Nanobody design against a polyketide cyclase/dehydrase

Target, the polyketide cyclase/dehydrase of Erythrobacter dokdonensis: MPSIWHLWTDPDTWGAWDGGPIQARAATPLGPGVEGVVVPQAGPEACFTIINWQPQRSYRFATRLPLARLIVDRAVVGECPVTIRHTVWFEGLLAPLWSAILGPGFRRALPSTLTRLVALAEMGGPQ

Starting nanobody, numbered sequentially like the target: QVQLQESGGGLVQAGGSLRLSCAASGRTDGIYAMGWFRQAPGKEREFVAAVVWSSGSTYNADSVKGRFTISRDNAKNTVSLQMNSLKPEDTAVYYCAAVVYRDRDRDGDDYWGQGTQVTVSS

Predicted structure:
Amino acid sequence: MPSIWHLWTDPDTWGAWDGGPIQARAATPLGPGVEGVVVPQAGPEACFTIINWQPQRSYRFATRLPLARLIVDRAVVGECPVTIRHTVWFEGLLAPLWSAILGPGFRRALPSTLTRLVALAEMGGPQ
Amino acid sequence: QVQLQESGGGLVQAGGSLRLSCAASGRTDGIYAMGWFRQAPGKEREFVAAVVWSSGSTYNADSVKGRFTISRDNAKNTVSLQMNSLKPEDTAVYYCAAVVYRDRDRDGDDYWGQGTQVTVSS
Repeated sequence: MPSIWHLWTDPDTWGAWDGGPIQARAATPLGPGVEGVVVPQAGPEACFTIINWQPQRSYRFATRLPLARLIVDRAVVGECPVTIRHTVWFEGLLAPLWSAILGPGFRRALPSTLTRLVALAEMGGPQ
Repeated sequence: QVQLQESGGGLVQAGGSLRLSCAASGRTDGIYAMGWFRQAPGKEREFVAAVVWSSGSTYNADSVKGRFTISRDNAKNTVSLQMNSLKPEDTAVYYCAAVVYRDRDRDGDDYWGQGTQVTVSS
């Protein structure tokens, strides 16, 4: 649990497990209302905000897009064993466009992202 | 700094066809995508179709798949919407839109045309 939460809330670790942005710049560790910038492998930089903060359980990473936003929800959904879920969706007037352009990439990346995240948490114990 | 001008709207009977065009002018460097939205009376504006400028990939809303085809002309910075098998439900003001990126640390900008009326009579 704490190892997963640490990996989720420290953007400096995201390059090791998250198949999405190459870099993120924000205050670490993340917290409610924290803002930052993601630098994707391809395409423009984007601003994000941390919302729906529930310590040790969940938060949302909201990335601004033209006339839309991309939401990544990271949540603990079960214990014994610890079960986690990442959900990605788009909101706003241009959500259908952004979902069509970006959605397939997220759907392809999520399984390996979760596998790498769990592997790091199991290896890492203490940092 | 991007101006969009729609044309081709009008009145047509159900089952008929129309072709809309939208030309971009001004500072058109950095266009990422262009497309069409529509707004019927009393309804929210909705996505119809778009094309990504670099790849030419097109995307259509489910409600118009198989009936509408979006295309682009890179040389003229023009996007067109061929609308076939029109239904009364397609009656709306159709807006051209463009998404423009000029800086990797920006969220991008959106530009809109004035709209063109499409009316499909039963």

All structures and binding effects here were predicted by computer, not measured in a laboratory.

Trial 1. The nanobody received A50G in CDR2, where alanine touched target L97, and R106E in CDR3, where arginine grazed target P44 and E45. Predicted affinity fell sharply, and the starting design remained the running best. No reliable pose emerged. Glycine may have removed useful packing, or glutamate may have repelled target E45.

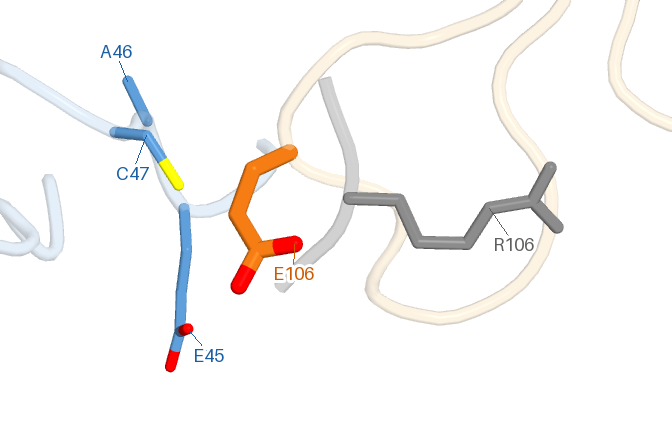
R106E near target E45, A46 and C47, with the old side chain gray, the new orange and target residues blue. Throughout, dashed lines are the polar contacts of just the one model drawn; the discussion ignores those that don't recur across predictions.

Trial 2. Y32W replaced a CDR1 tyrosine lying against target W98 and I101, and Y101W a CDR3 tyrosine against target P44, P66 and W98. The modelled interface improved, making this the running best. W32 met target L97 and W98, while W101 kept its predecessor's partners. Larger rings plausibly covered this nonpolar surface better, although binder V52 lost its packing on target I101, and binder D107 its hydrogen bond to target C47.

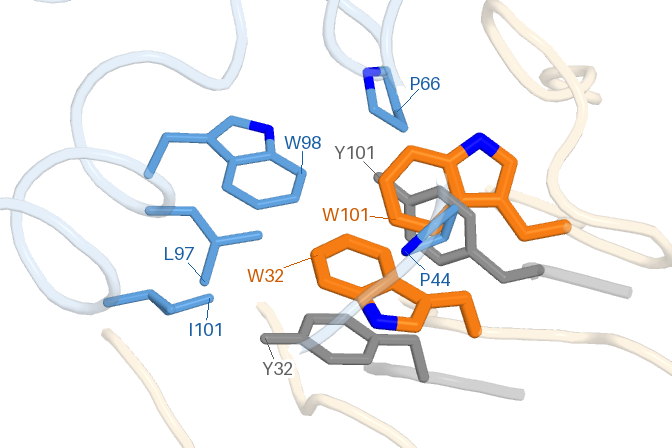
Y32W and Y101W with target P44, P66, L97, W98 and I101.

Trial 3. W101F altered the ring contacting target P44, P66 and W98, while R104I replaced a CDR3 arginine brushing target E45. The variant was predicted to bind much worse and was dropped. F101 retained only target P66, and I104 remained peripheral, so lost ring coverage was a possible cause.

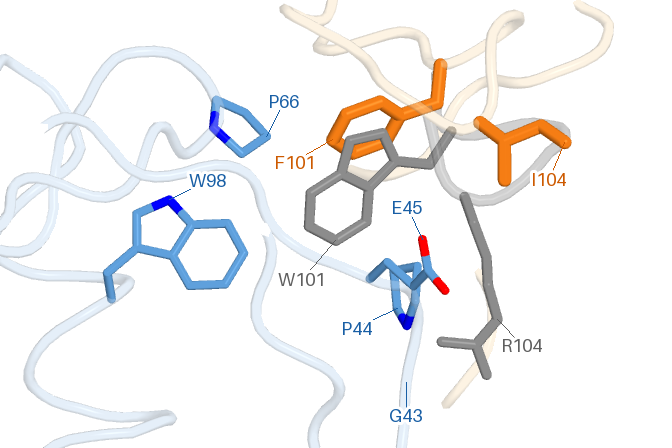
W101F and R104I with target G43, P44, E45, P66 and W98.

Trial 4. Y59L removed a CDR2 ring resting on target L97, A100 and I101, and R104P replaced the arginine skimming target E45. The modelled interface deteriorated badly, and neither swap was kept. The binding pose was uncertain; proline may have distorted CDR3, though leucine's role could not be separated.

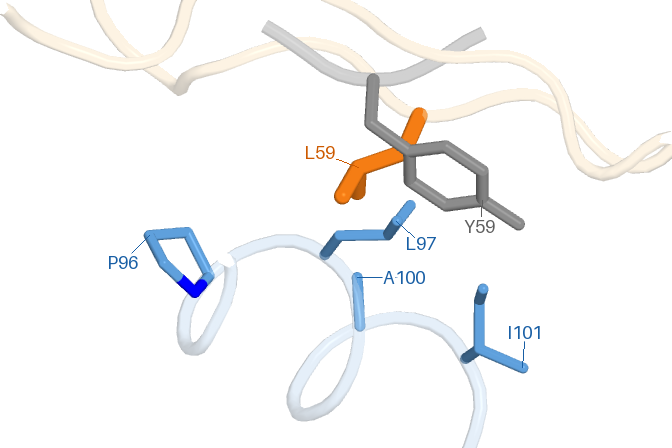
Y59L with target P96, L97, A100 and I101.

Trial 5. V99M and D110L changed CDR3 residues that both touched target L67, the valine also touching P66. Predicted affinity decreased steeply, leaving the running best unchanged. M99 moved to target L94 and L97, L110 met L67 and L93, and binder W112 lost target L67. The bulkier side chains seemingly disturbed the existing fit.

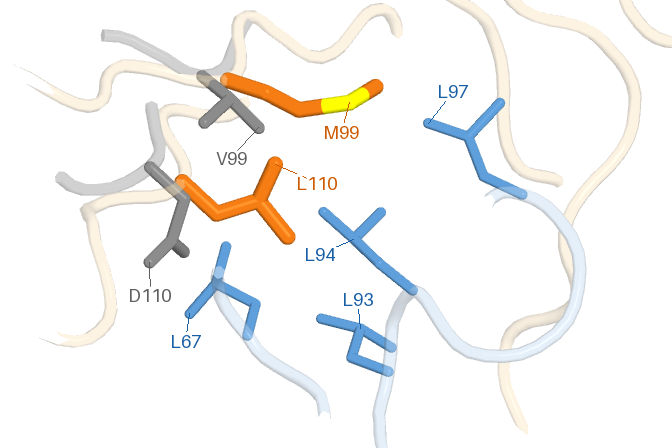
V99M and D110L with target L67, L93, L94 and L97, the old binder overlaid on the new pose.

Trial 6. V52M lengthened a CDR2 residue just reaching target L97 and I101, and R104K replaced the arginine at the edge of target E45. The pair was expected to reduce affinity and was discarded. M52 packed against target L97 and I101, and K104 against P44, so the contacts did not explain the loss.

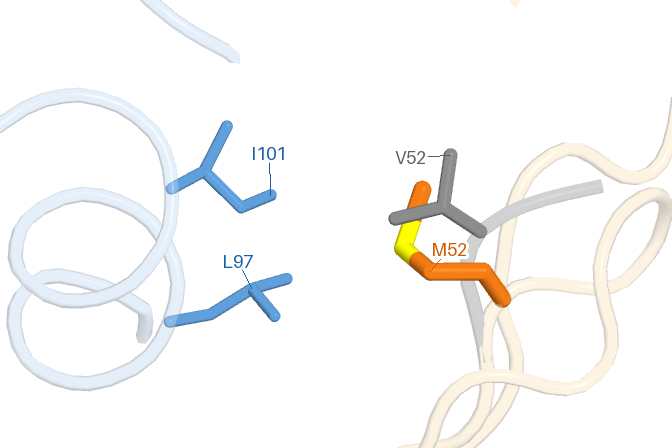
V52M with target L97 and I101.

Trial 7. W32Y reverted the tryptophan on target L97 and W98, while R106K replaced an arginine then resting on target C47. Predicted affinity fell, and the running best stood. Y32 held only target W98, and K106 had no lasting partner. Either shorter reach could have been responsible.

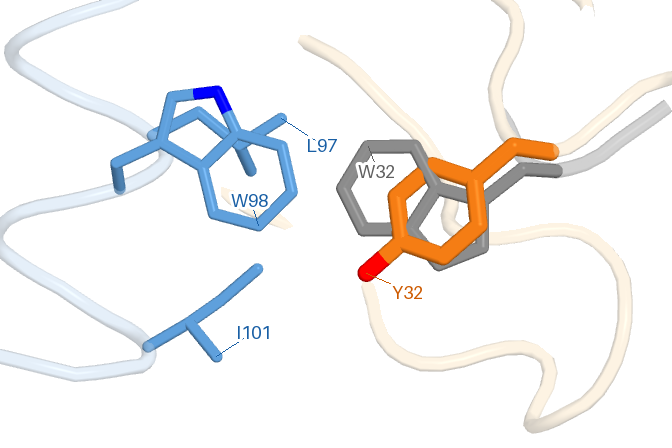
W32Y with target L97, W98 and I101.

Trial 8. W32D, Y59R and CDR3's D107E replaced residues touching, respectively, target L97 and W98; L97, A100 and I101; and R64. This design was predicted to bind far worse and was set aside. In a shifted pose, D32 met target I101, and R59 touched target A100 near the like-charged target R107. E107 formed a salt bridge with target R64, which apparently could not offset repulsion and lost aromatic packing.

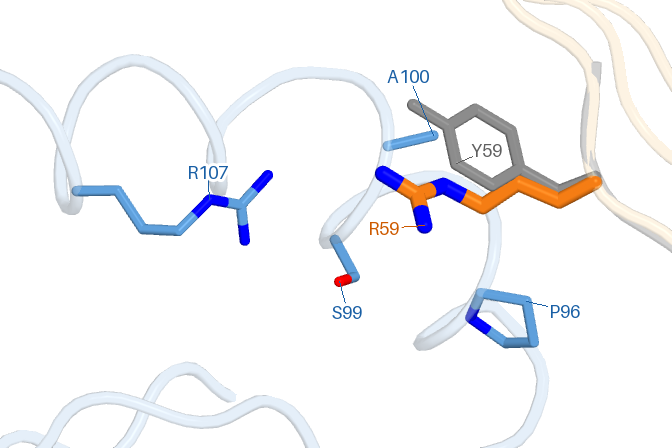
Y59R with target P96, S99, A100 and R107, the old binder overlaid on the new pose.

Trial 9. A50G replaced an alanine by then lacking steady contact, and D110K reversed the charge beside target L67. Predicted affinity dropped greatly, and both were rejected. As in trial 1, no dependable pose appeared, casting suspicion on the shared glycine without isolating it.

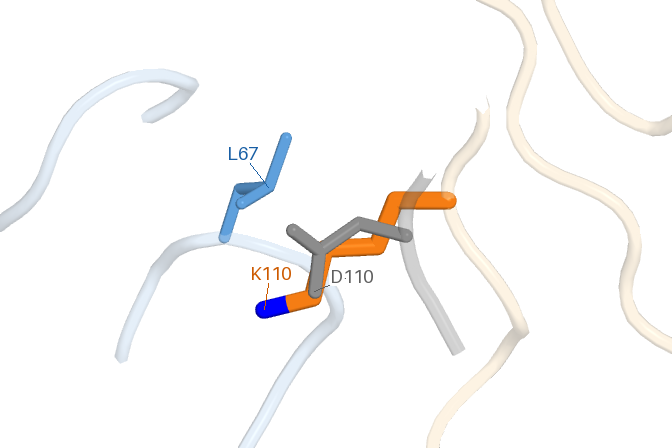
D110K beside target L67.

Trial 10. Y59E replaced the ring on target L97, A100 and I101, while R106I and D107W replaced residues on target C47 and R64, respectively. Predicted affinity was essentially unchanged, so the running best stayed. E59 touched target P96, L97 and A100; I106 touched E45 and C47; and W107 spread across P44, L65, P66 and W98. Its added packing may have balanced costs elsewhere.

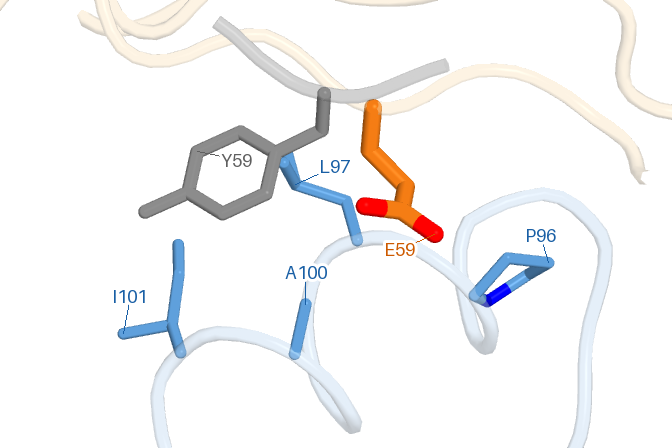
Y59E with target P96, L97, A100 and I101.

Trial 11. R104G removed the side chain grazing target E45, and D110E lengthened the acid on target L67. The modelled interface held about level, and neither swap was adopted. G104 made no stable contact, E110 kept target L67, and binder R106 gained a salt bridge to target E45 while approaching the like-charged target R25. Binder R104 therefore appeared dispensable.

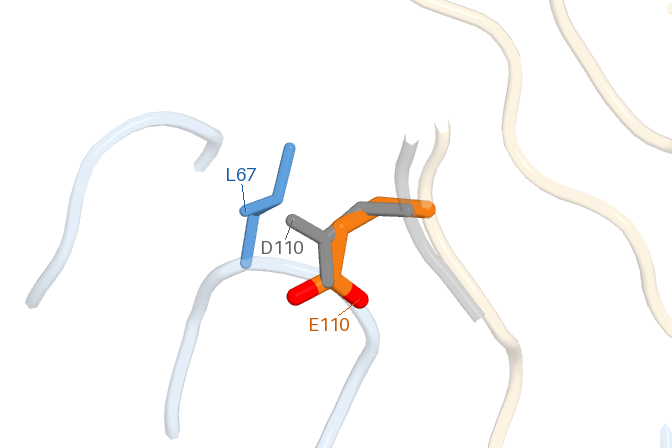
D110E beside target L67.

Trial 12. R104K again replaced the arginine near target E45, with D110Y replacing the aspartate on target L67. The swaps were expected to reduce affinity severely and were abandoned. K104 found no steady partner and Y110 kept target L67, but binder W32 lost target L97, and binder F47 moved from target L94 to L97. As in trial 5, nonpolar bulk at 110 may have unsettled the fit.

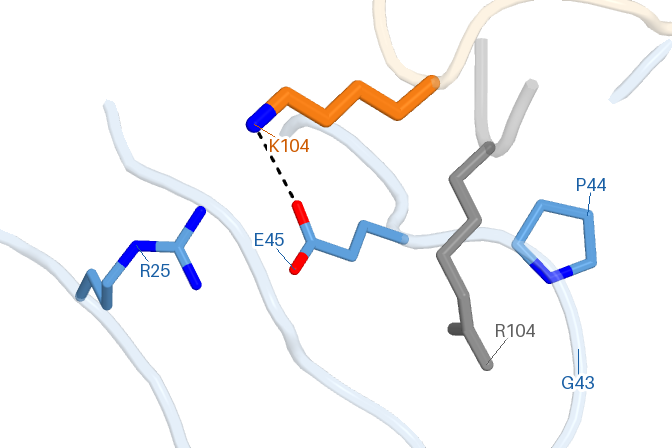
R104K with target R25, G43, P44 and E45.

Trial 13. W32N and W101P removed the rings on target L97 and W98, and on P44, P66 and W98, respectively. Predicted affinity decreased drastically, and the running best survived. The pose could not be placed with confidence, plausibly because so much aromatic surface was gone.

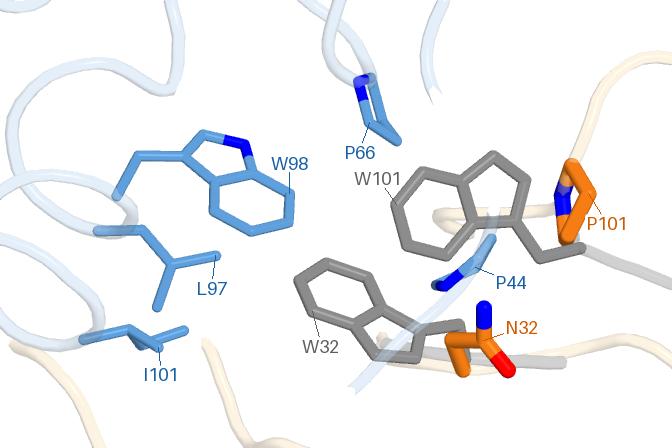
W32N and W101P with target P44, P66, L97, W98 and I101, the variant overlaid on the earlier pose.

Trial 14. Y59K replaced the tyrosine on target L97, A100 and I101, and D107W the aspartate on target R64. Predicted affinity rose, giving a new running best. K59 lay along target P96 and L97, probably using its hydrocarbon stem. W107 covered target P44, P66 and W98, taking over the last two from binder W101. Binder F37, R45 and V52 gained target L67, L93 and L97, respectively. Tryptophan likely suited this nonpolar patch, but trial 10 suggested that its companions mattered.

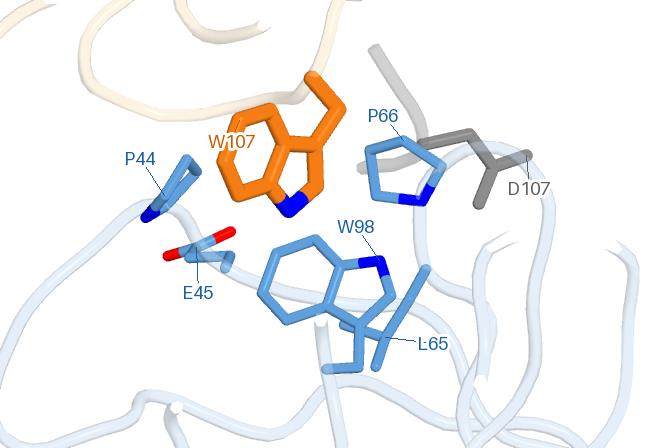
D107W with target P44, E45, L65, P66 and W98, the old binder overlaid on the new pose.

Trial 15. W101Y changed the ring now on target G43 and P44, D105N a CDR3 residue sharing a backbone hydrogen bond with target E45, and D110N the aspartate on target L67. Predicted affinity increased, and this became the running best. Y101 kept target P44, both asparagines preserved the earlier contacts, and binder A50 regained target L97. Neutralizing 105 may have eased repulsion from target E45, while W107 perhaps made a large ring at 101 unnecessary.

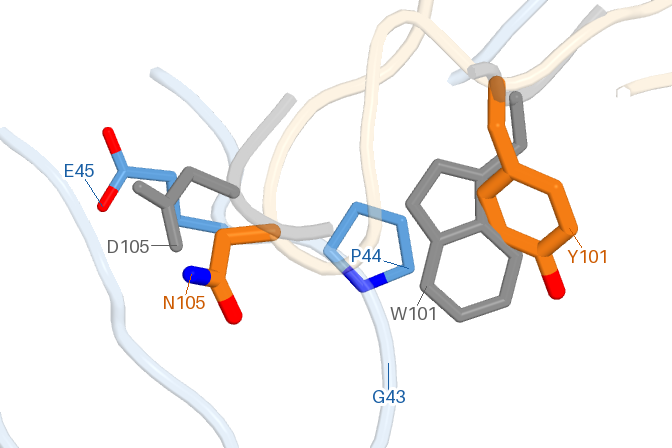
D105N and W101Y with target G43, P44 and E45.

The overall best came from trial 15, carrying Y32W, Y59K, D105N, D107W and D110N. It had a confidently modelled interface and was predicted to bind far better than the start.

Final sequence: QVQLQESGGGLVQAGGSLRLSCAASGRTDGIWAMGWFRQAPGKEREFVAAVVWSSGSTKNADSVKGRFTISRDNAKNTVSLQMNSLKPEDTAVYYCAAVVYRDRNRWGDNYWGQGTQVTVSS

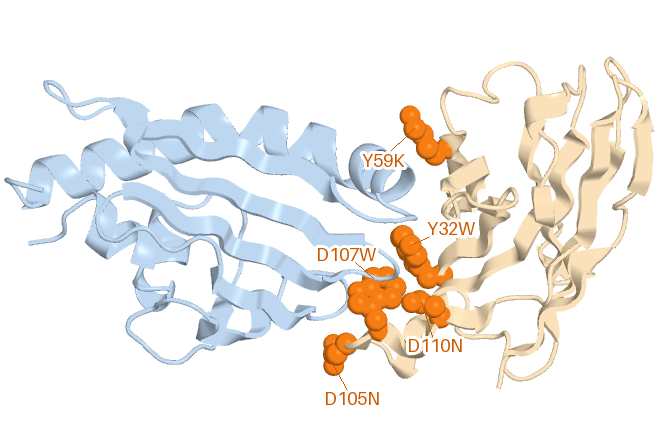
The final complex, with the target pale blue, the binder pale orange and side chains differing from the start as orange spheres.

The predictions favored broad nonpolar coverage, although swaps were always tested in combination. Target helical residues P96, L97, W98 and I101 suited binder tryptophan at 32, compact A50 and V52, and lysine at 59. Target P44, P66 and W98 suited tryptophan at 107, supported by tyrosine at 101 and valine at 99. The binder's unchanged framework residues F37, R45, F47 and W112 covered target L67, L93, L94 and P96. Neutral asparagines fitted at 105, by target E45, and 110, by target L67. The predictions disfavored designs with small polar residues at 32, glycine at 50, methionine at 52 or 99, phenylalanine or proline at 101, and leucine, tyrosine or lysine at 110.